# Side-chain swaps in a minibinder against a RimJ/RimL family N-acetyltransferase

The surface covered by the binder belonged to a RimJ/RimL family protein N-acetyltransferase from Pseudonocardiales. It spanned helices, strands and loops, with aromatic side chains set among charged ones. The binder was a helical protein of 73 residues.

Target sequence, possibly one domain of the protein: MTGSPTTTGTLTTERLPLRPWQPEDAQAALEIYGDADVARWLAMPAGRWAVERTADRYVIGGAELLPLPPGDEDLEIAWQLNPAAWGHGYADEAMFAVASWAFDHDVDELFTVIRPENTETAATVRQNGMHWVGETTKYFGLELQVFRLRQADLDRTAPTAHRPPSYA

Starting binder: MTLEEFKEIADEAAKNLSQEDLVLALIKIMVEDIKDESLKEAREHLKVGLKKVEGELAQYLVRAFFYIFIPRG

Structure prediction before any mutation:
Amino acid sequence: MTGSPTTTGTLTTERLPLRPWQPEDAQAALEIYGDADVARWLAMPAGRWAVERTADRYVIGGAELLPLPPGDEDLEIAWQLNPAAWGHGYADEAMFAVASWAFDHDVDELFTVIRPENTETAATVRQNGMHWVGETTKYFGLELQVFRLRQADLDRTAPTAHRPPSYA
Amino acid sequence: MTLEEFKEIADEAAKNLSQEDLVLALIKIMVEDIKDESLKEAREHLKVGLKKVEGELAQYLVRAFFYIFIPRG
């Protein structure tokens, strides 16, 4: 993918290795994305991680760092979690690791774009320190709410400083 | 719209549009015209669209599907 940062390794958080997708992850991908044929596209090149949970080695989601069309000027940080894993702060933890990596590799800002109807995701990204910066039809030709993250925003919202763990 | 109607639109668009314009047109149709379909029905529409879109451009159709139908958590 033109414009995507190359990632070839594992990012590690307190509870989550973020690692390359592997063939044995197929059942987890089906549970997360809902269809095996659709999930197959997620095994495409760099900019995608399987989110594994250290406690039970279960793959609970995926994370992406990919260009937003048109062009390759803007990078989106995105994720999808298995609903069974929601409510534990895992999205915040995974996004912090991916964003930290991106800012260490010459990325100045990251975006998440969200349909107006997806208020749950909007709440999550605000909790991650992202700021609403407007509405646009620039990306995908879709009417989207745009959220932006800069490095300073990330430093203020580290998981231990910003959001207590859901578990002890 | 029905799956058959979507197939007809996708076929006609594929004849007349560049691959980039085809992807954008299909995304817009999925968002505007399919958004209230069940997840199962929406996946079938996505699969039809994926047959018309070549190479890495297919990923944009898949990502748009996630924006419409899959909560992120």

All structures and effects on binding were computational judgments drawn from modelled interfaces, and none was measured. Each design added swaps to the best binder so far, called the parent. Swapped residues always belonged to the binder, and their partners are marked as the target's.

(1) The R43V+R63A variant showed poorer predicted binding than the parent, the starting binder. R43, in helix 3, had lain against target G34 and D35, hydrogen bonding to the G34 backbone. R63, in helix 4, had packed on target L66 and F140, bonded to the P67 backbone and formed a salt bridge with E76. Neither short replacement could make such polar contacts, and the variant could not be placed reliably.

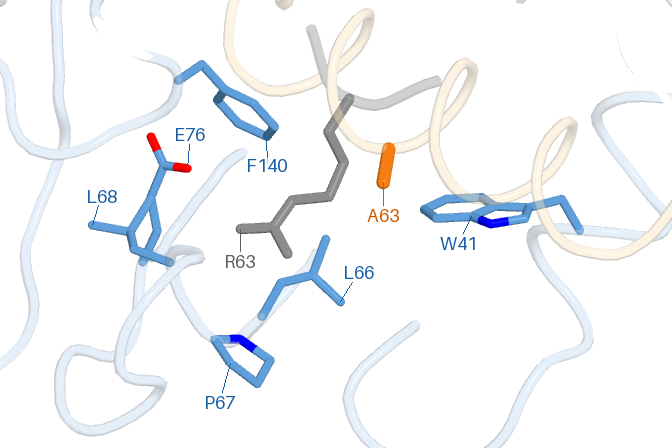
R63A near target L66, P67, E76 and F140, with the old side chain gray, the new one orange and target residues blue, as in all close-ups. The close-ups each come from a single predicted structure, whose polar contacts are dashed; the description keeps to bonds found in a majority of the models.

(2) The pair K47R+R63S underperformed the parent in the prediction. K47, in helix 3, had formed salt bridges with target D35 and D37. No dependable pose emerged. Since arginine preserved the charge at 47, the likelier cause was serine's lack of reach and charge at 63.

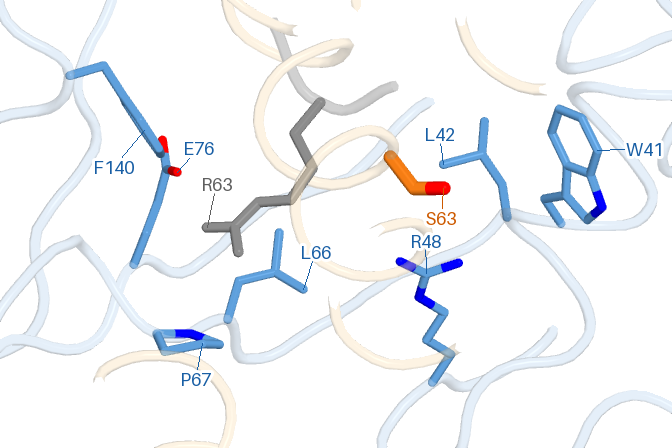
R63S with target L66, P67, E76 and F140.

(3) With I27V+V31D+V62I included, the binder was expected to bind less well than the parent. In helix 2, I27 had rested on target F140 and L142, and V31 on L142; V62, in helix 4, had met target W41. The variant's position was uncertain. Two swaps were conservative, whereas aspartate put a charge where a hydrophobic contact had been, making it the main suspect.

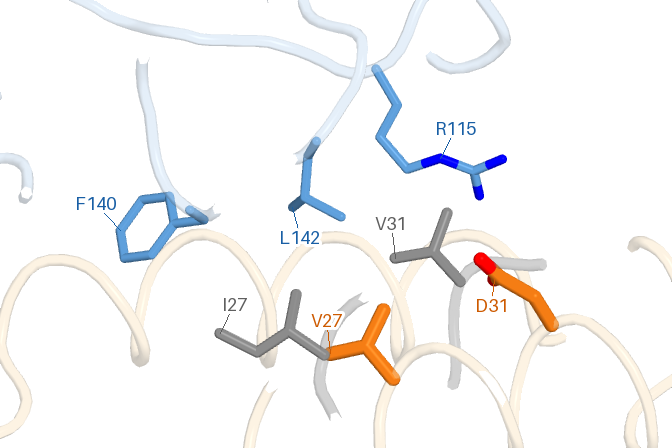
I27V+V31D laid onto the parent's pose, near target R115, F140 and L142.

(4) In the R43Q+R63N variant, the modelled interaction was weakened. Both amides could donate hydrogen bonds, but neither could replace an arginine's charge beside target D35 or E76, and no convincing pose was found. Polarity alone appeared insufficient at one or both sites.

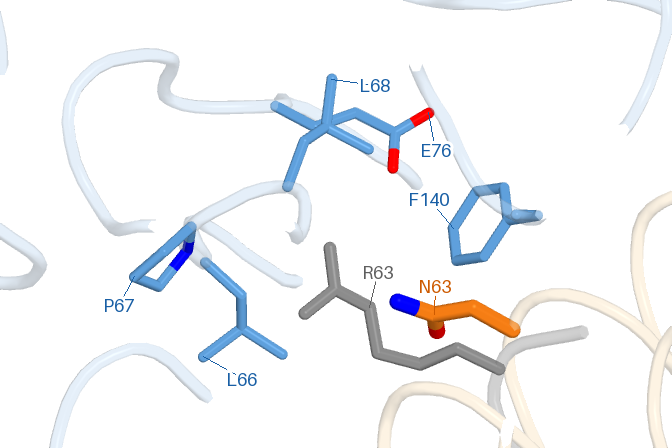
R63N with target L66, P67, E76 and F140.

(5) Variant L24M+K35E gave essentially no change in predicted affinity, and the parent was retained. Methionine, in helix 2, took over leucine's packing on target F140. The loop residue K35 had only grazed target R115, and glutamate found no stable partner despite its complementary charge. Binder V31 lost touch with target L142 at no evident cost.

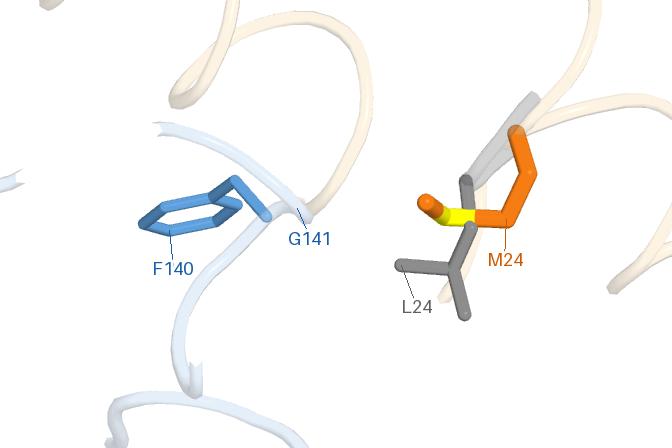
L24M beside target F140 and G141.

(6) In silico, Q59E+F66G+I70R sharply lowered affinity. Q59, in helix 4, had hydrogen bonded to target R48, and F66 had packed on target Y33, V38 and L42. I70, in the terminal loop, had leaned on target Q80. No reliable complex was obtained. Glycine removed a large hydrophobic side chain and probably loosened the helix, although the two new charges may also have contributed.

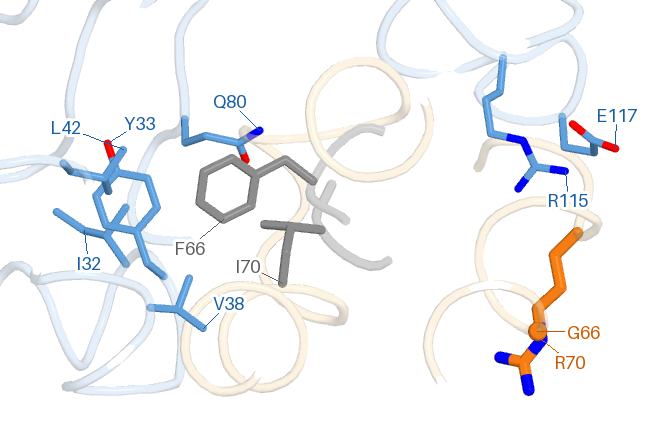
F66G+I70R laid onto the parent's pose, near target Y33, V38, L42 and Q80.

(7) The L24A+K35R variant showed about the same predicted binding as the parent, which was kept. Alanine gave up the contact with target F140. Arginine gained a salt bridge with target E117 but approached the like-charged R115, on which binder I68 now packed. Either these effects offset one another or both positions mattered little.

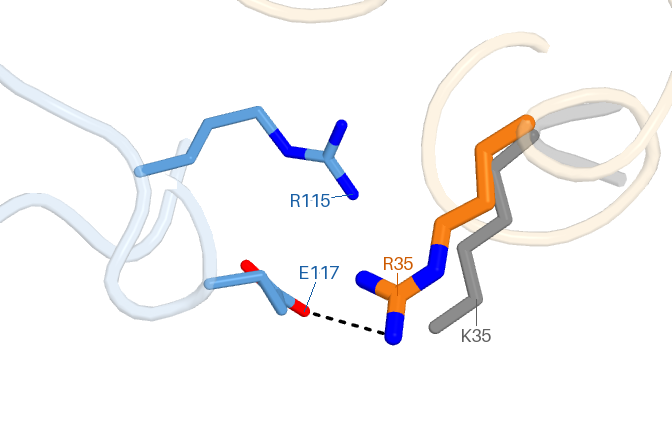
K35R with target R115 and E117.

(8) The set I27W+Y60W+R63A ranked below the parent in the calculation. I27 and Y60 had both contacted target F140, with Y60, in helix 4, also resting on P69. The tryptophans may have crowded this region, but the variant had no trustworthy pose to show it. The renewed loss of R63 was an equally plausible cause.

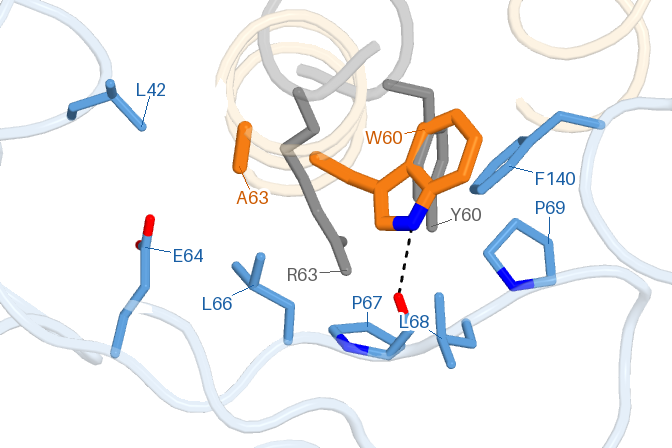
Y60W+R63A near target L66, P67, P69 and F140.

(9) With L24S+A58H included, the binder was predicted to track the parent closely and did not replace it. Serine lost leucine's contact with target F140, and histidine, in helix 4, lost alanine's with W41. Binder Q59 instead packed on target W41, and Y60 bonded to the F140 backbone. Position 24 thus appeared tolerant of quite different side chains.

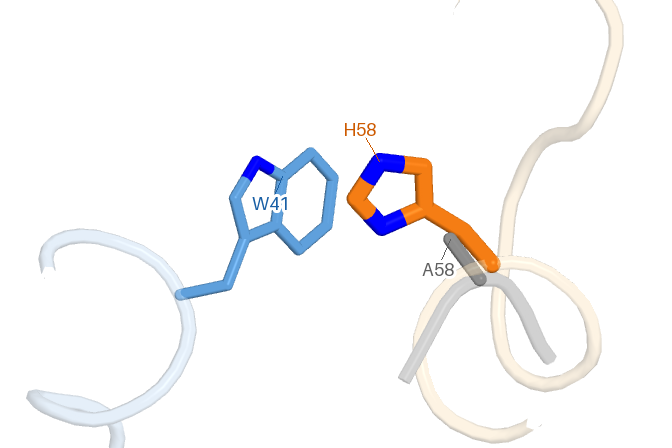
A58H beside target W41.

(10) In the R43M+F66M variant, the computed interaction was strengthened, and this design became the parent. M43 gave up the hydrogen bond to target G34 but still packed on D35. M66 kept target Y33 from the phenylalanine's former partners. Binder L39 now met target Y33 and G34, and A64 met F140, while V31 and A58 lost their contacts. The flexible methionines may have let the helices settle better, though neither could be credited alone. Arginine was evidently dispensable at 43, which cast more suspicion on the swaps at 63 in designs 1 and 4.

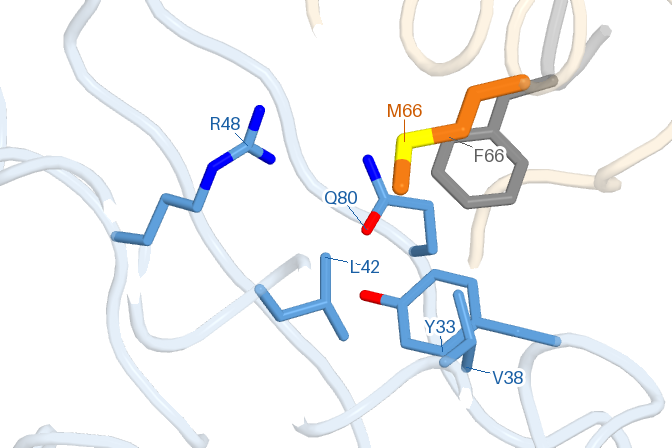
F66M with target Y33, V38 and L42.

(11) Variant A64E+I70T gave a large loss in predicted affinity. A64, in helix 4, had sat against target F140, and I70 against target Y33 and Q80. The variant could not be positioned with confidence. Glutamate probably brought unwelcome bulk and charge to the aromatic ring, while threonine offered less hydrophobic surface than isoleucine.

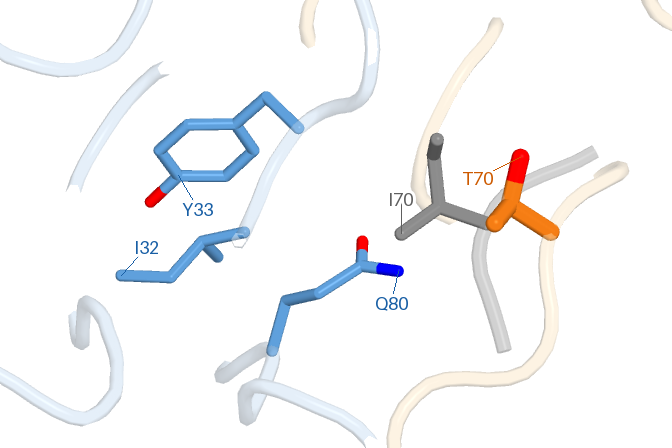
I70T near target I32, Y33 and Q80.

(12) In silico, V62I+Y67K raised affinity, and both swaps were carried forward. V62 had no stable contact in this parent, whereas the larger isoleucine reached target W41. Y67, in helix 4, had hydrogen bonded to target E76. Lysine made a salt bridge there instead, and its aliphatic stem preserved packing on target V113, F140 and L142. Binder I68 took over the contact with target R115. Both the added packing and the charge pairing could have helped.

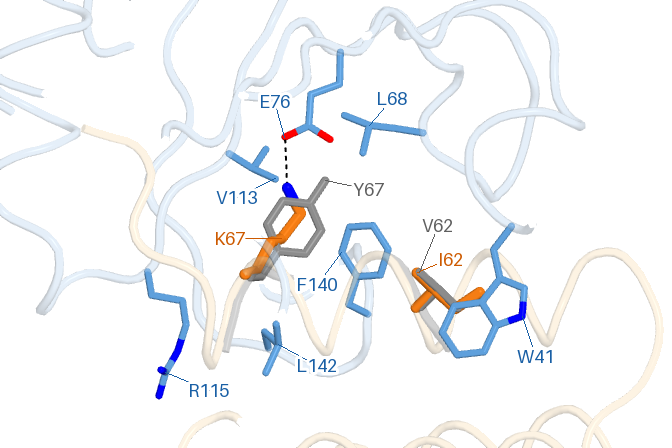
V62I+Y67K with target W41, E76, V113, F140 and L142.

(13) The F65Y+I68W variant showed poorer predicted binding. Both sites lay in helix 4. F65 had only brushed target Y33, and tyrosine added a hydrogen bond to its backbone. I68 had packed on target R115; tryptophan added a backbone hydrogen bond there and spread over P116, L142 and L144. These richer contacts did not explain the decline.

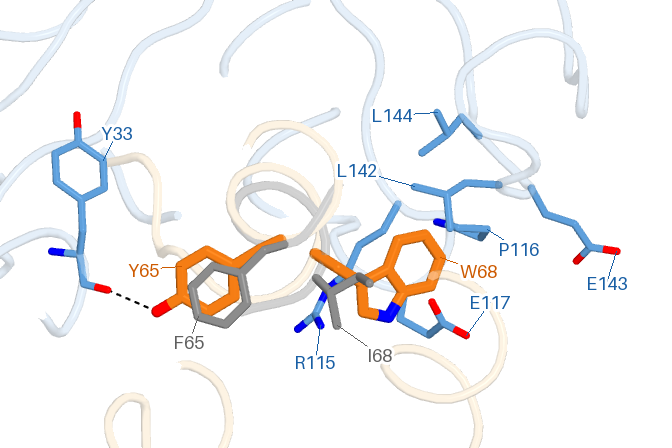
F65Y+I68W with target Y33, R115, P116, L142 and L144.

(14) The set I27V+I34V+R72N outperformed the parent in the prediction and replaced it. V27 kept target L142 but released F140, and position 34, in helix 2, had no lasting contact before or after. In the terminal loop, N72 retained arginine's packing on target W79 and T121 and its main-chain bonds to W79 and L81. It exchanged hydrogen bonds to target T112 and V113 for others to N118, T121 and the W79 backbone. A compact amide seemed well suited to these polar groups, although its effect was not isolated.

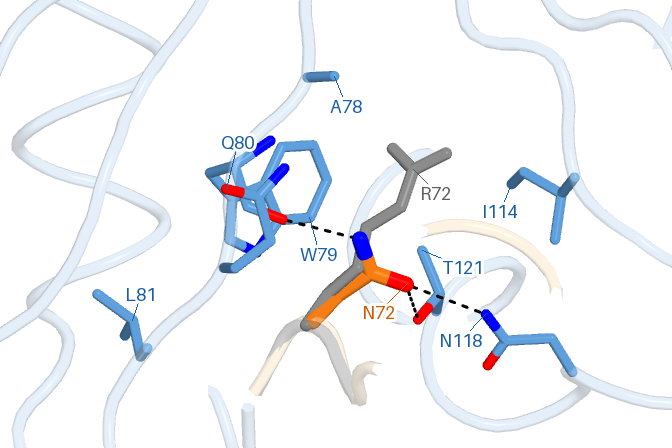
R72N with target W79, L81, N118 and T121.

(15) With L39F+Q59E included, the binder was expected to fall short of the parent. Phenylalanine, in helix 3, kept leucine's contact with target G34 but lost Y33. Glutamate formed a salt bridge with target R48, yet gave up glutamine's packing on P45 and its hydrogen bond to the W41 backbone, which a carboxylate cannot donate. Binder M43 and L46 also left target W41, and K47 lost its salt bridge with D37. These losses apparently outweighed the new contacts.

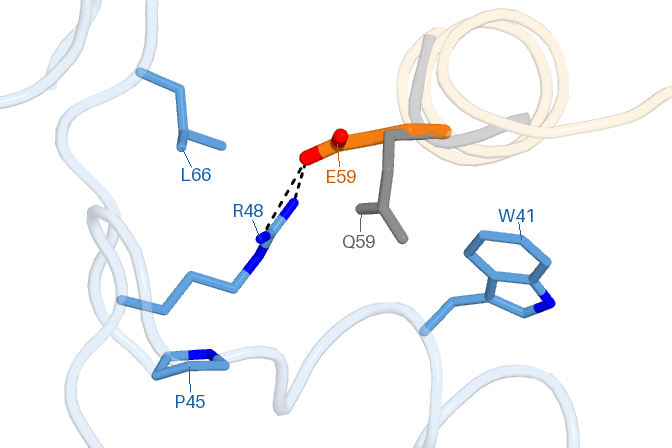
Q59E with target W41, P45 and R48.

(16) In the V31D+K35S variant, the modelled interaction was greatly weakened. V31 had only skimmed target R115 and L142, and K35 had no steady partner. No credible pose resulted. Position 35 had tolerated other swaps, and the companions of V31D in design 3 had since entered the parent, so aspartate was the probable cause. It may have been poorly solvated near target L142 or have destabilized helix 2.

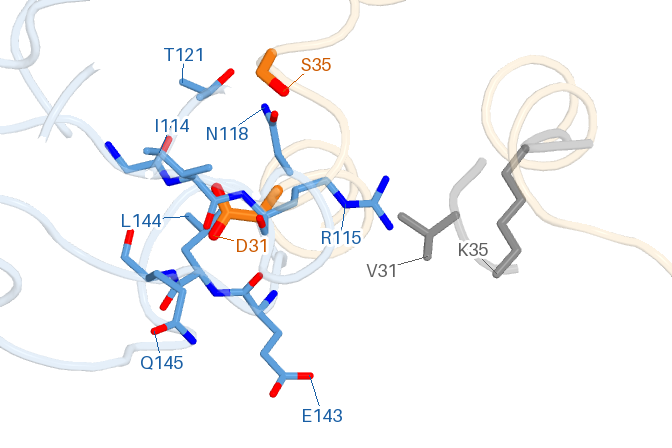
V31D+K35S laid onto the parent's pose, near target V113, R115 and L144.

(17) Variant L46V+R63M gave a large drop in computed affinity. Valine, in helix 3, no longer reached target W41 as leucine had. Methionine preserved the packing on target L66 and F140 but lost the bonds to P67 and E76. Binder M43 and Q59 also lost contacts with target W41, and K47 with D37. Hydrophobic length alone seemed inadequate at 63, although the disturbance around W41 could also have accounted for the result.

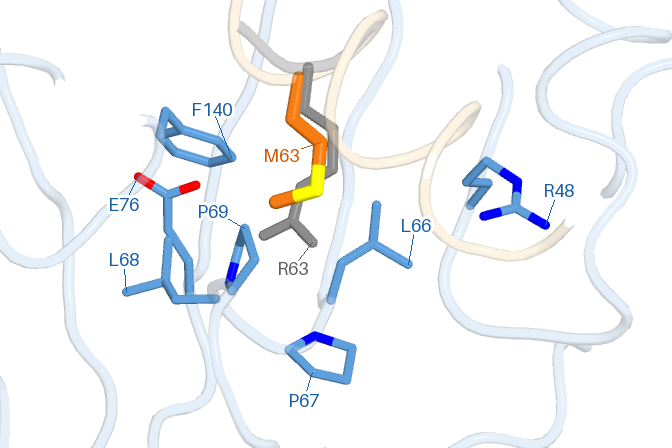
R63M with target L66, P67, E76 and F140.

(18) In silico, L46Q+N72H lowered affinity markedly. Glutamine put a polar group where leucine had packed on target W41. Histidine introduced a bulkier ring where asparagine had bonded to target W79, N118 and T121. Without a reliable pose, the two effects could not be separated.

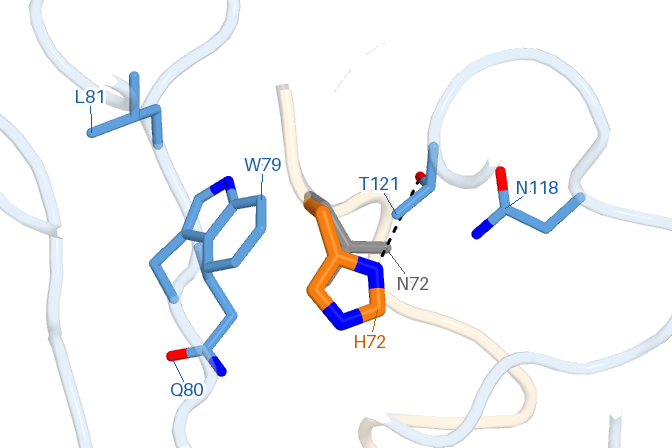
N72H near target W79, L81, N118 and T121.

Design 14 was the best overall, carrying I27V+I34V+R43M+V62I+F66M+Y67K+R72N. Its interface was modelled with confidence, and its predicted binding was far better than that of the starting binder.

Final binder: MTLEEFKEIADEAAKNLSQEDLVLALVKIMVEDVKDESLKEAMEHLKVGLKKVEGELAQYLIRAFMKIFIPNG

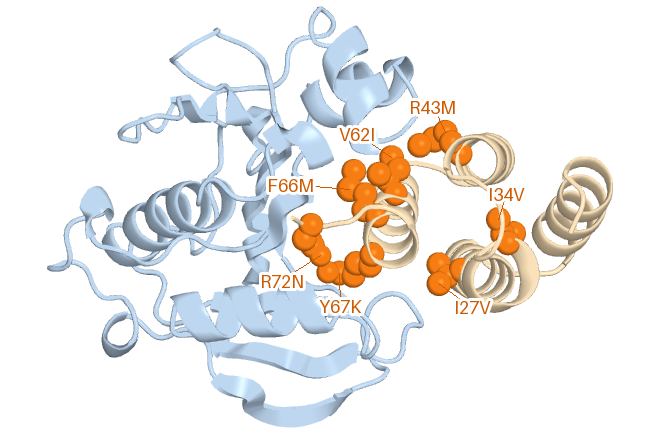
The final complex, with the target pale blue, the binder pale orange and the side chains that differ from the start as orange spheres.

The predictions favored an interface built on binder helices 3 and 4 and the terminal loop. Target W41 was best covered by aliphatic side chains, namely M43, L46, L50 and I62, with Q59 bonding to its backbone. Target Y33 was met by hydrophobic L39, M66 and I70, and target F140 by Y60 and the small A64. Acidic target residues were matched by long cationic side chains: R63 and K67 at E76, and K47 at D35 and D37. A compact amide at binder position 72 suited target W79, N118 and T121.

The predictions disfavored every design that replaced R63, L46 or I70, or that placed an acid at binder position 31, 59 or 64. They also disfavored those with glycine at 66 or with larger aromatics at 27, 39, 60, 65 or 68. Because the swaps came in groups, each of these warnings remained an inference. Binder positions 24, 35 and 58 appeared permissive, and extra contacts did not by themselves improve predicted binding.